# Fitting a minibinder to a Burkholderia transcriptional regulator

The site on this transcriptional regulator from the Burkholderia cepacia complex mixes two kinds of chemistry. Leucine, proline and aromatic side chains offer nonpolar surface, but aspartates and arginines lie close beside them. A binder has to cover the first kind without burying the second unpartnered.

Target sequence: MGKGIRSEQEQLDQMCTAEMDRELAELPQQELLRLAMKELNLTREGIAARIHAPLRSLNKWLLPANSADFRPMPDLGKAFVRDIIQWNRKS

Starting binder, 88 residues: MSKKSEKEEVEEFLRRLVKEKFEEFLEQLRESDMSLDDYSDENLVENAVSYIRMQLARNPELFGALSDEEIERVLRKAARKVLKEVRQ

The two are predicted to dock like this:
Amino acid sequence: MGKGIRSEQEQLDQMCTAEMDRELAELPQQELLRLAMKELNLTREGIAARIHAPLRSLNKWLLPANSADFRPMPDLGKAFVRDIIQWNRKS
Amino acid sequence: MSKKSEKEEVEEFLRRLVKEKFEEFLEQLRESDMSLDDYSDENLVENAVSYIRMQLARNPELFGALSDEEIERVLRKAARKVLKEVRQ
């Protein structure tokens, strides 16, 4: 079994939440996606390809929150976009 | 530290990580009334592998017991297993 599951889970949780940019964590998902497109110089199609999502899903994620067709982005997807932005800033 | 158990421990950790994060991802897609049919199986697997590899890159020392090829193989196998269970 090696190391304790609690220790591995604690370390993993710290990896996922530690050093999170507060600015990125507070952005609504539409603004987060637009920021990613701007900083990485990507089109909608480009960011959809980068995160392995269908363009149709991305377009729904970009809709205003009060739109009937708006859909919330999965937490893992938002975290992935934040990580992409952060890695781009560190380079 | 155990020699062969370290490699096996890392593989087991990766399988648990994929299962936890990818199941949550797929469930949130379903809950948001997004059709999983809009995603190909390859899209879903590549999403899981790409994100998790980026997370691993934050702490490369923790996974040095495995080569990049071994890591990718473990992640893909785990992701496909999760997807198969979710799709029935």
């Amino acid at each position: 079994m090696g190391k304790g599951i609690r220790s591995e889970q604690e370390q993993l949780d710290q990896m996922c939440t530690a050093e999170m940019d507060r600015e990125l964590a507070e952005l609504p998902q539409q603004e987060l996606l637009r920021l990613a497109m701007k900083e990485l110089n990507l089109t909608r199609e480009g960011i959809a390809a980068r995160i392995h999502a269908p363009l149709r899903s991305l377009n729904k994620w970009l809709l205003p929150a009060n739109s009937a067709d708006f859909r919330p982005m999965p937490d893992l997807g938002k975290a992935f976009v934040r990580d992409i932005i952060q890695w781009n800033r560190k380079s | 530290m155990s020699k062969k158990s370290e490699k096996e421990e890392v593989e087991e950790f990766l399988r648990r990580l994929v299962k936890e994060k990818f199941e949550e991802f797929l469930e949130q897609l379903r809950e948001s009334d997004m059709s999983l049919d809009d995603y190909s199986d390859e899209n879903l697997v590549e999403n899981a592998v790409s994100y998790i590899r980026m997370q691993l890159a934050r702490n490369p020392e923790l996974f040095g017991a495995l080569s990049d090829e071994e890591i990718e193989r473990v992640l893909r196998k785990a992701a496909r297993k999760v997807l198969k269970e979710v799709r029935q």

All structures and binding effects described here were inferred by computation, not measured.

In the starting model, the binder's first helix lay against the target's Leu12, Pro74 and Leu76. The following loop reached the target's Pro54 and Arg56, and the second helix covered its Phe80, Asp83 and Trp87. At each step, a script made changes to the parent, the best design up to that point.

## 1. Y51W

For Y51W, the predicted outcome was essentially unchanged affinity. In the binder's second helix, Tyr51 had rested against the target's Leu76, Ala79 and Phe80. Tryptophan kept Leu76 and Phe80, lost Ala79 and hydrogen-bonded to Asp83. The larger ring seems to have been an even trade, and the parent stayed.

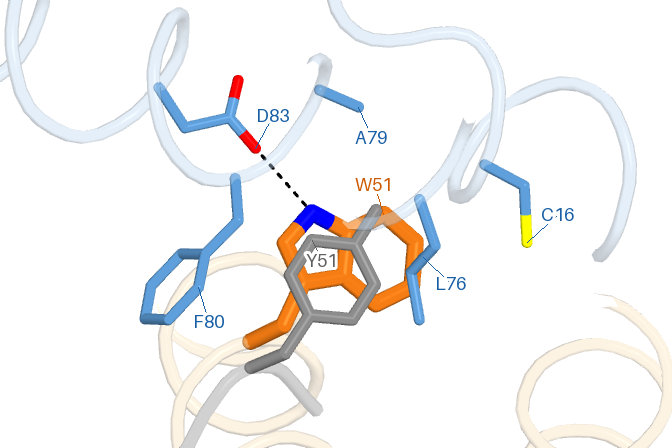
Y51W near the target's Leu76, Ala79, Phe80 and Asp83, with the old side chain gray, the new one orange and target residues blue. Dashes in these pictures mark polar contacts in a single prediction; the text follows the consensus of the predictions, so the two can differ.

## 2. Q28Y and N59Y

The computed effect of Q28Y with N59Y was strongly unfavorable for binding. The variant could not be placed reliably and was dropped. In the first helix, Gln28 had hydrogen-bonded to both the backbone and side chain of the target's Asp75, while the binder's loop residue Asn59 touched the target's Met15. A rigid tyrosine could hardly reproduce glutamine's bonds, although either change might have been responsible.

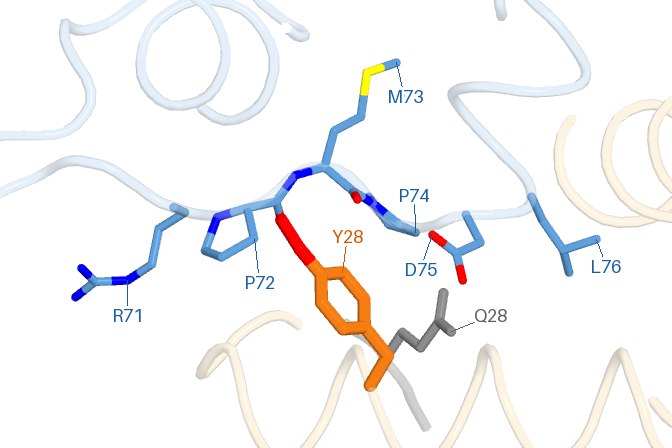
Q28Y beside the target's Pro74, Asp75 and Leu76.

## 3. L29P

Carrying L29P, the modelled complex appeared less stable than the parent. Its arrangement was uncertain, and the change was discarded. The binder's Leu29 had leaned on the target's Pro74. Proline lacks leucine's reach and the backbone hydrogen that a helix needs, so it may have cost that contact and distorted the first helix.

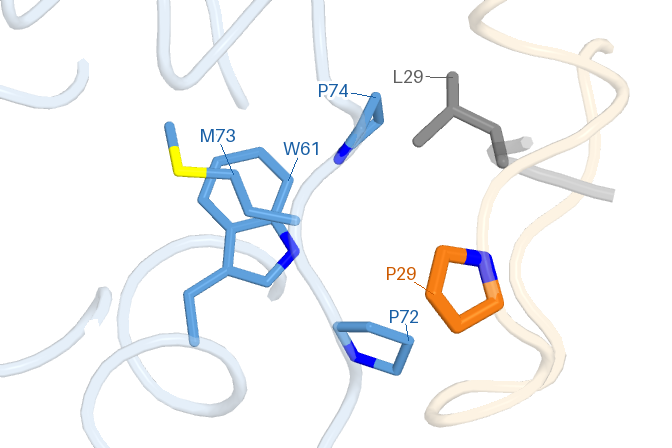
L29P laid onto the parent's pose, near the target's Trp61 and Pro74.

## 4. F13V, Y51N and M54E

Introducing F13V, Y51N and M54E brought a steep decline in predicted binding, and no dependable structure. The binder's Phe13 had covered the target's Glu8 and Leu12, and its Tyr51 the patch around Leu76. Its Met54 had nestled among the target's Phe80, Asp83, Ile84 and Trp87, where glutamate would face nonpolar surface and a like charge. That is a plausible cause, though two aromatic rings disappeared at the same time. None of these changes was kept.

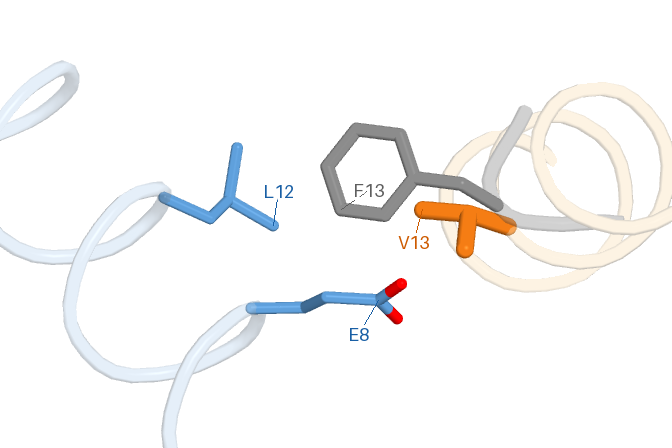
F13V laid onto the parent's pose, beside the target's Glu8 and Leu12.

## 5. Y51Q and Q55R

With Y51Q and Q55R, the binder was expected to bind far more tightly, and this design became the parent. Gln51 retained only the target's Phe80 from tyrosine's contacts. One turn along, Gln55 had hydrogen-bonded to the target's Asp83, whereas Arg55 lay against its Cys16. Meanwhile, the binder's Glu24 and Gln28 settled against the target's Leu76, with Gln28 exchanging its bond to the Asp75 side chain for one to the Leu76 backbone.

Removing the ring may have let the first helix approach Leu76, and arginine added positive charge near an acidic residue. Neither change was tested alone.

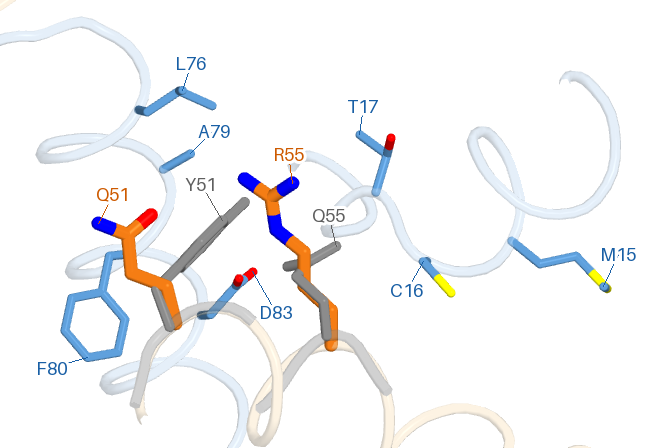
Y51Q and Q55R with the target's Cys16, Leu76, Phe80 and Asp83.

## 6. L29A and D38S

For L29A with D38S, the prediction was a large loss of affinity, with the binder's position left unresolved. Alanine shortened the side chain that had met the target's Pro74. In the binder's loop, serine removed the charge with which Asp38 had formed a salt bridge to the target's Arg56. Alanine suits helices, so lost contacts seem likelier here than a kinked backbone. The parent stood.

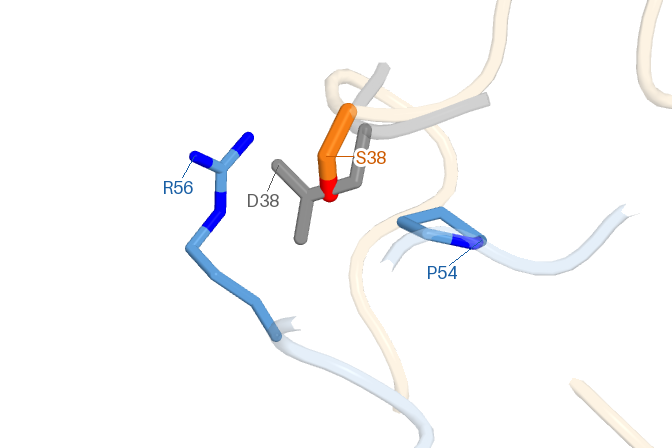
D38S laid onto the parent's pose, next to the target's Pro54 and Arg56.

## 7. E24M and R58F

The modelled effect of E24M with R58F was favorable for binding, and both were carried forward. Met24 touched the target's Leu76 as glutamate had, but without a charge. At the end of the second helix, Arg58 had made a salt bridge with the target's Asp83 and a hydrogen bond with its Gln86. Phe58 instead lay across those residues and Trp87. Better nonpolar coverage may have outweighed the lost polar bonds, though the gain belongs to the pair.

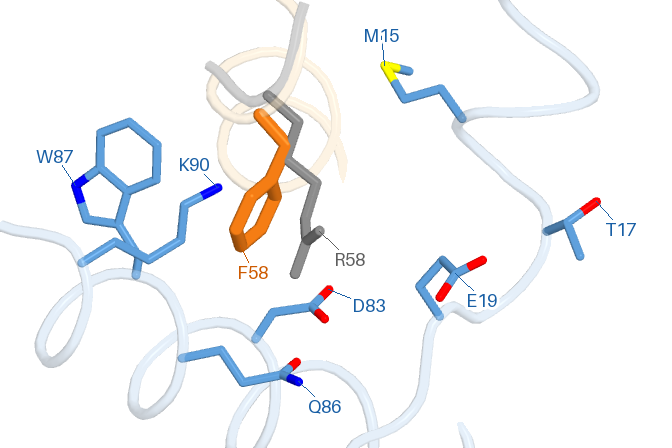
R58F near the target's Asp83, Gln86 and Trp87.

## 8. N43Q

Carrying N43Q, the complex appeared more stable in the model, and the variant replaced the parent. In the second helix, Asn43 had just grazed the target's His52. The longer glutamine also brushed Ala53 and Pro54. Elsewhere, the binder's Ser32 gained a hydrogen bond to the target's Pro72 backbone, and its Met34 moved from the target's Lys60 to Trp61. The direct contacts were too light to explain much, so a subtle reseating may have contributed.

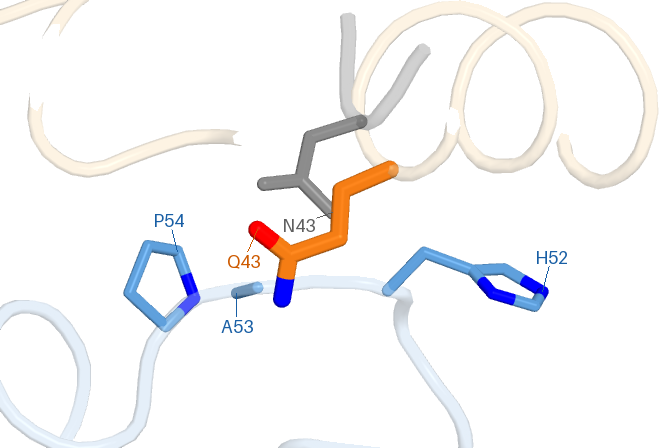
N43Q beside the target's His52, Ala53 and Pro54.

## 9. D38N and Y39W

Introducing D38N and Y39W produced a sharp fall in computed binding, without a trustworthy placement, and both were rejected. Asparagine has nearly aspartate's shape but cannot form its salt bridge with the target's Arg56. The neighboring Tyr39 of the binder had sat against the target's Ala53 and Pro54, where tryptophan may have been too bulky. The two explanations could not be separated.

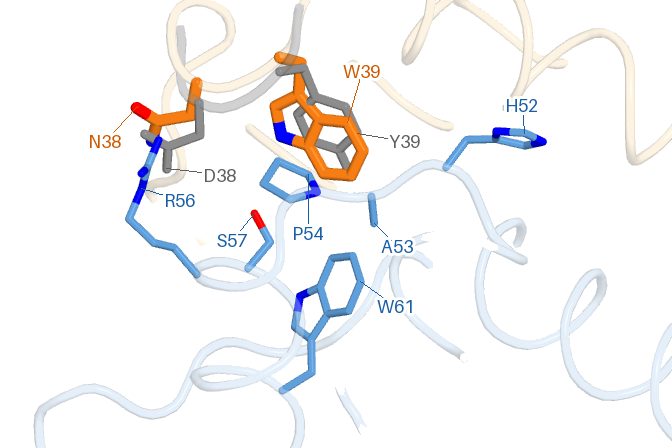
D38N and Y39W laid onto the parent's pose, near the target's Ala53, Pro54 and Arg56.

## 10. M54R

With M54R, the binder was expected to bind far less tightly. No convincing complex emerged, and methionine stayed. Although arginine might in principle have paired with the target's Asp83, Met54 also lay against its Phe80, Ile84 and Trp87. Alongside the glutamate in step 4, this single change suggested that the spot resists burying a charge of either sign.

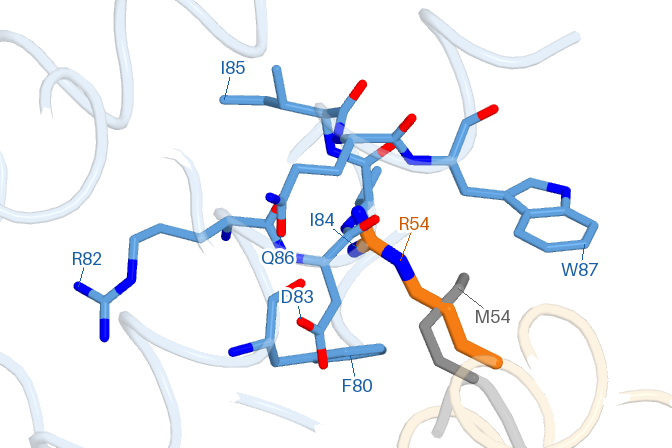
M54R laid onto the parent's pose, among the target's Phe80, Asp83, Ile84 and Trp87.

## 11. F25M, L29A and Q43N

For F25M, L29A and Q43N together, the predicted outcome was a major loss of affinity. The binding geometry was undetermined, and the parent remained. The binder's Phe25 had covered the target's Pro74 and Leu76, with Leu29 also meeting Pro74, so the first two changes probably thinned the same nonpolar patch. The third undid the gain from step 8.

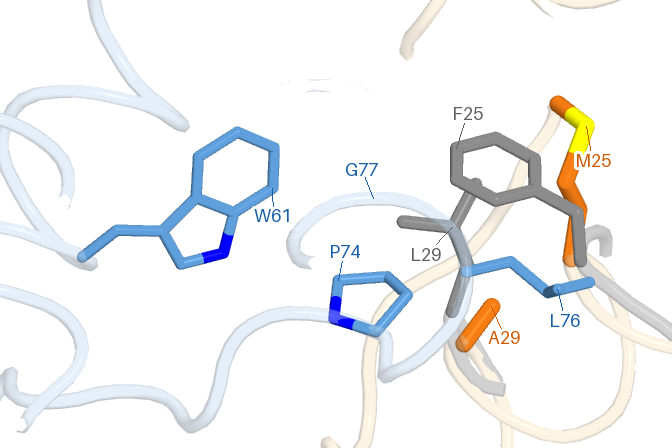
F25M and L29A laid onto the parent's pose, near the target's Pro74 and Leu76.

## 12. E20Y, D38E and Q51T

The computed effect of E20Y, D38E and Q51T was heavily unfavorable for binding, and the set was abandoned. Tyr20 made firmer contact with the target's Gln9 than glutamate had, and Thr51 added the target's Leu76 to Phe80. Glu38 kept aspartate's charge but left the target's Pro54 and Arg56 to bond with Ser57 and Lys60. The binder's Met24 and Gln28 also slipped off Leu76.

Losing the Arg56 pairing was a reasonable suspect, given steps 6 and 9, but position 38 never changed alone.

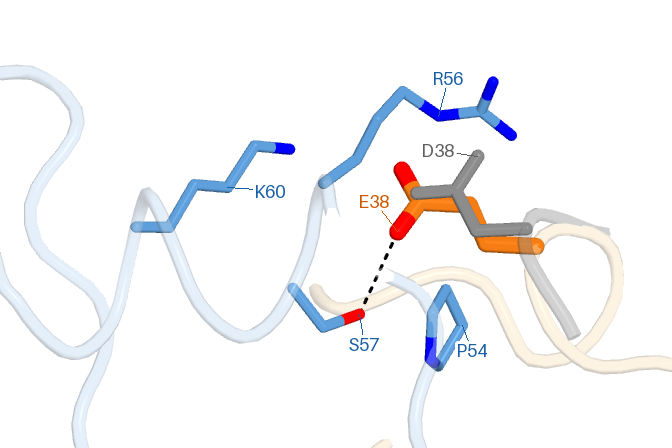
D38E with the target's Pro54, Arg56, Ser57 and Lys60.

## 13. M34I, N47F and Q51V

Carrying M34I, N47F and Q51V, the predicted complex appeared more stable than the parent, and all three were adopted. In the loop, Ile34 kept methionine's contacts with the target's Trp61 and Arg71 but lost Ser57. Asn47 had hydrogen-bonded to the target's Ile51 backbone, whereas Phe47 covered its Leu76, Gly77 and Phe80. Val51 reached Leu76 as well as Phe80.

A ring beside a compact nonpolar residue plausibly suited this greasy patch. The binder's Met24 and Gln28 left Leu76 here too, so that shift alone was unlikely to explain step 12.

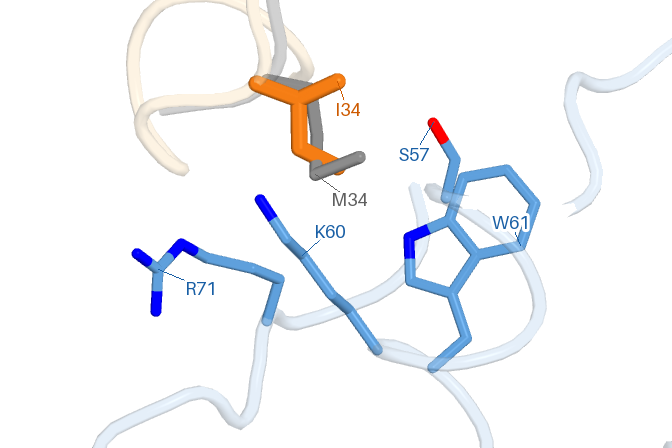
M34I near the target's Ser57, Trp61 and Arg71.

## 14. E12R, K21F and M54L

Introducing E12R, K21F and M54L gave no clear shift in modelled binding, so the parent was retained. Neither residue at binder position 12 engaged the target consistently, and Phe21 touched the target's Leu76 as lysine had. Leu54 preserved methionine's contacts with the target's Phe80, Asp83, Ile84 and Trp87, consistent with a need for nonpolar character there. The binder's Leu29 lost touch with the target's Pro74, perhaps offset by new contacts earlier in the first helix.

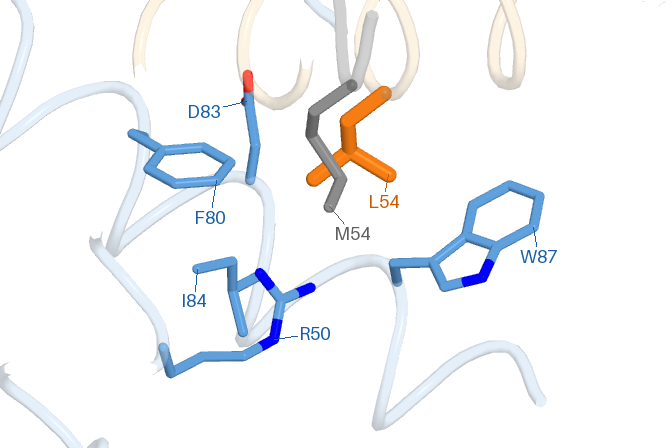
M54L among the target's Phe80, Asp83, Ile84 and Trp87.

## 15. R16Q, E20I and F58N

With R16Q, E20I and F58N, the binder was expected to bind about as tightly, and the parent stayed. A faint contact with the target's Gln9 passed from binder position 16 to position 20. Asn58 gave up phenylalanine's coverage of the target's Asp83, Gln86 and Trp87 and touched its Ala18 instead. The ring thus looked dispensable in this setting, a caution against crediting it alone for step 7.

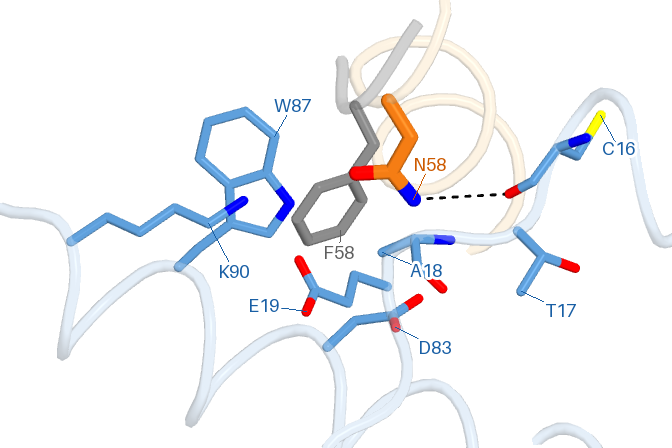
F58N with the target's Ala18, Asp83 and Trp87.

## 16. E12R and E46D

For E12R with E46D, the prediction was little change in affinity, and neither was kept. The binder's Arg12 only skimmed the target's Ile5. In the second helix, Asp46 rested against the target's His52 as glutamate had, suggesting that this contact tolerated a shorter acid.

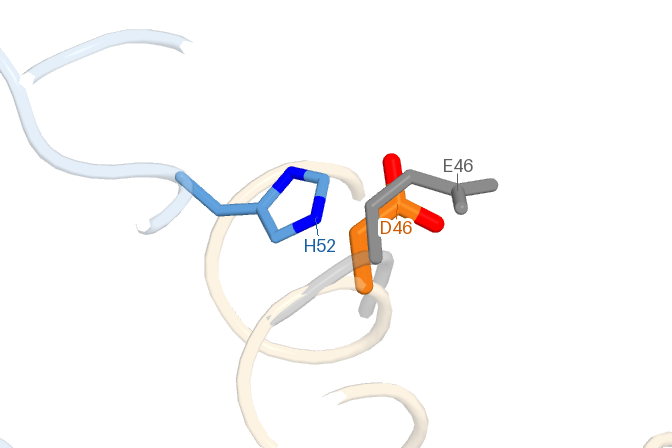
E46D beside the target's His52.

## The resulting design

The best design came from step 13 and carried E24M, M34I, N43Q, N47F, Y51V, Q55R and R58F. Its predicted binding was far better than the start's, with a confidently modelled interface in which the binder's Arg55 formed a salt bridge to the target's Asp83.

Final binder: MSKKSEKEEVEEFLRRLVKEKFEMFLEQLRESDISLDDYSDEQLVEFAVSVIRMRLAFNPELFGALSDEEIERVLRKAARKVLKEVRQ

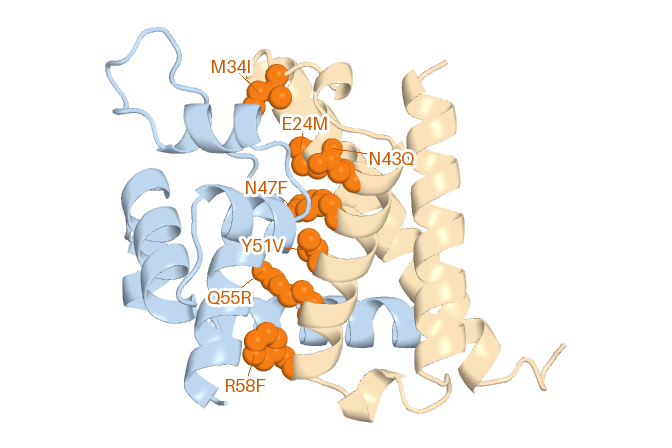
The final complex, with the target pale blue, the binder pale orange and side chains that differ from the start as orange spheres.

## What this target wants

The predictions favored a nonpolar center. Binder position 54 suited methionine or leucine against the target's Phe80, Ile84 and Trp87. Phenylalanine at 47 and valine at 51 covered the target's Leu76 and Phe80, while the binder's Phe25 and Leu29 covered its Pro74.

Around that center, the best model paired the binder's Asp38 with the target's Arg56, Gln28 with its Asp75, and Arg55 with its Asp83. Glutamine was preferred to asparagine at binder position 43, while positions 12, 16, 46 and 58 looked more forgiving.

The predictions argued most directly against arginine at binder position 54 and proline at 29. Glutamate at 54, tyrosine at 28, alanine at 29 and any replacement of Asp38 also look risky, although that evidence came only from combined changes.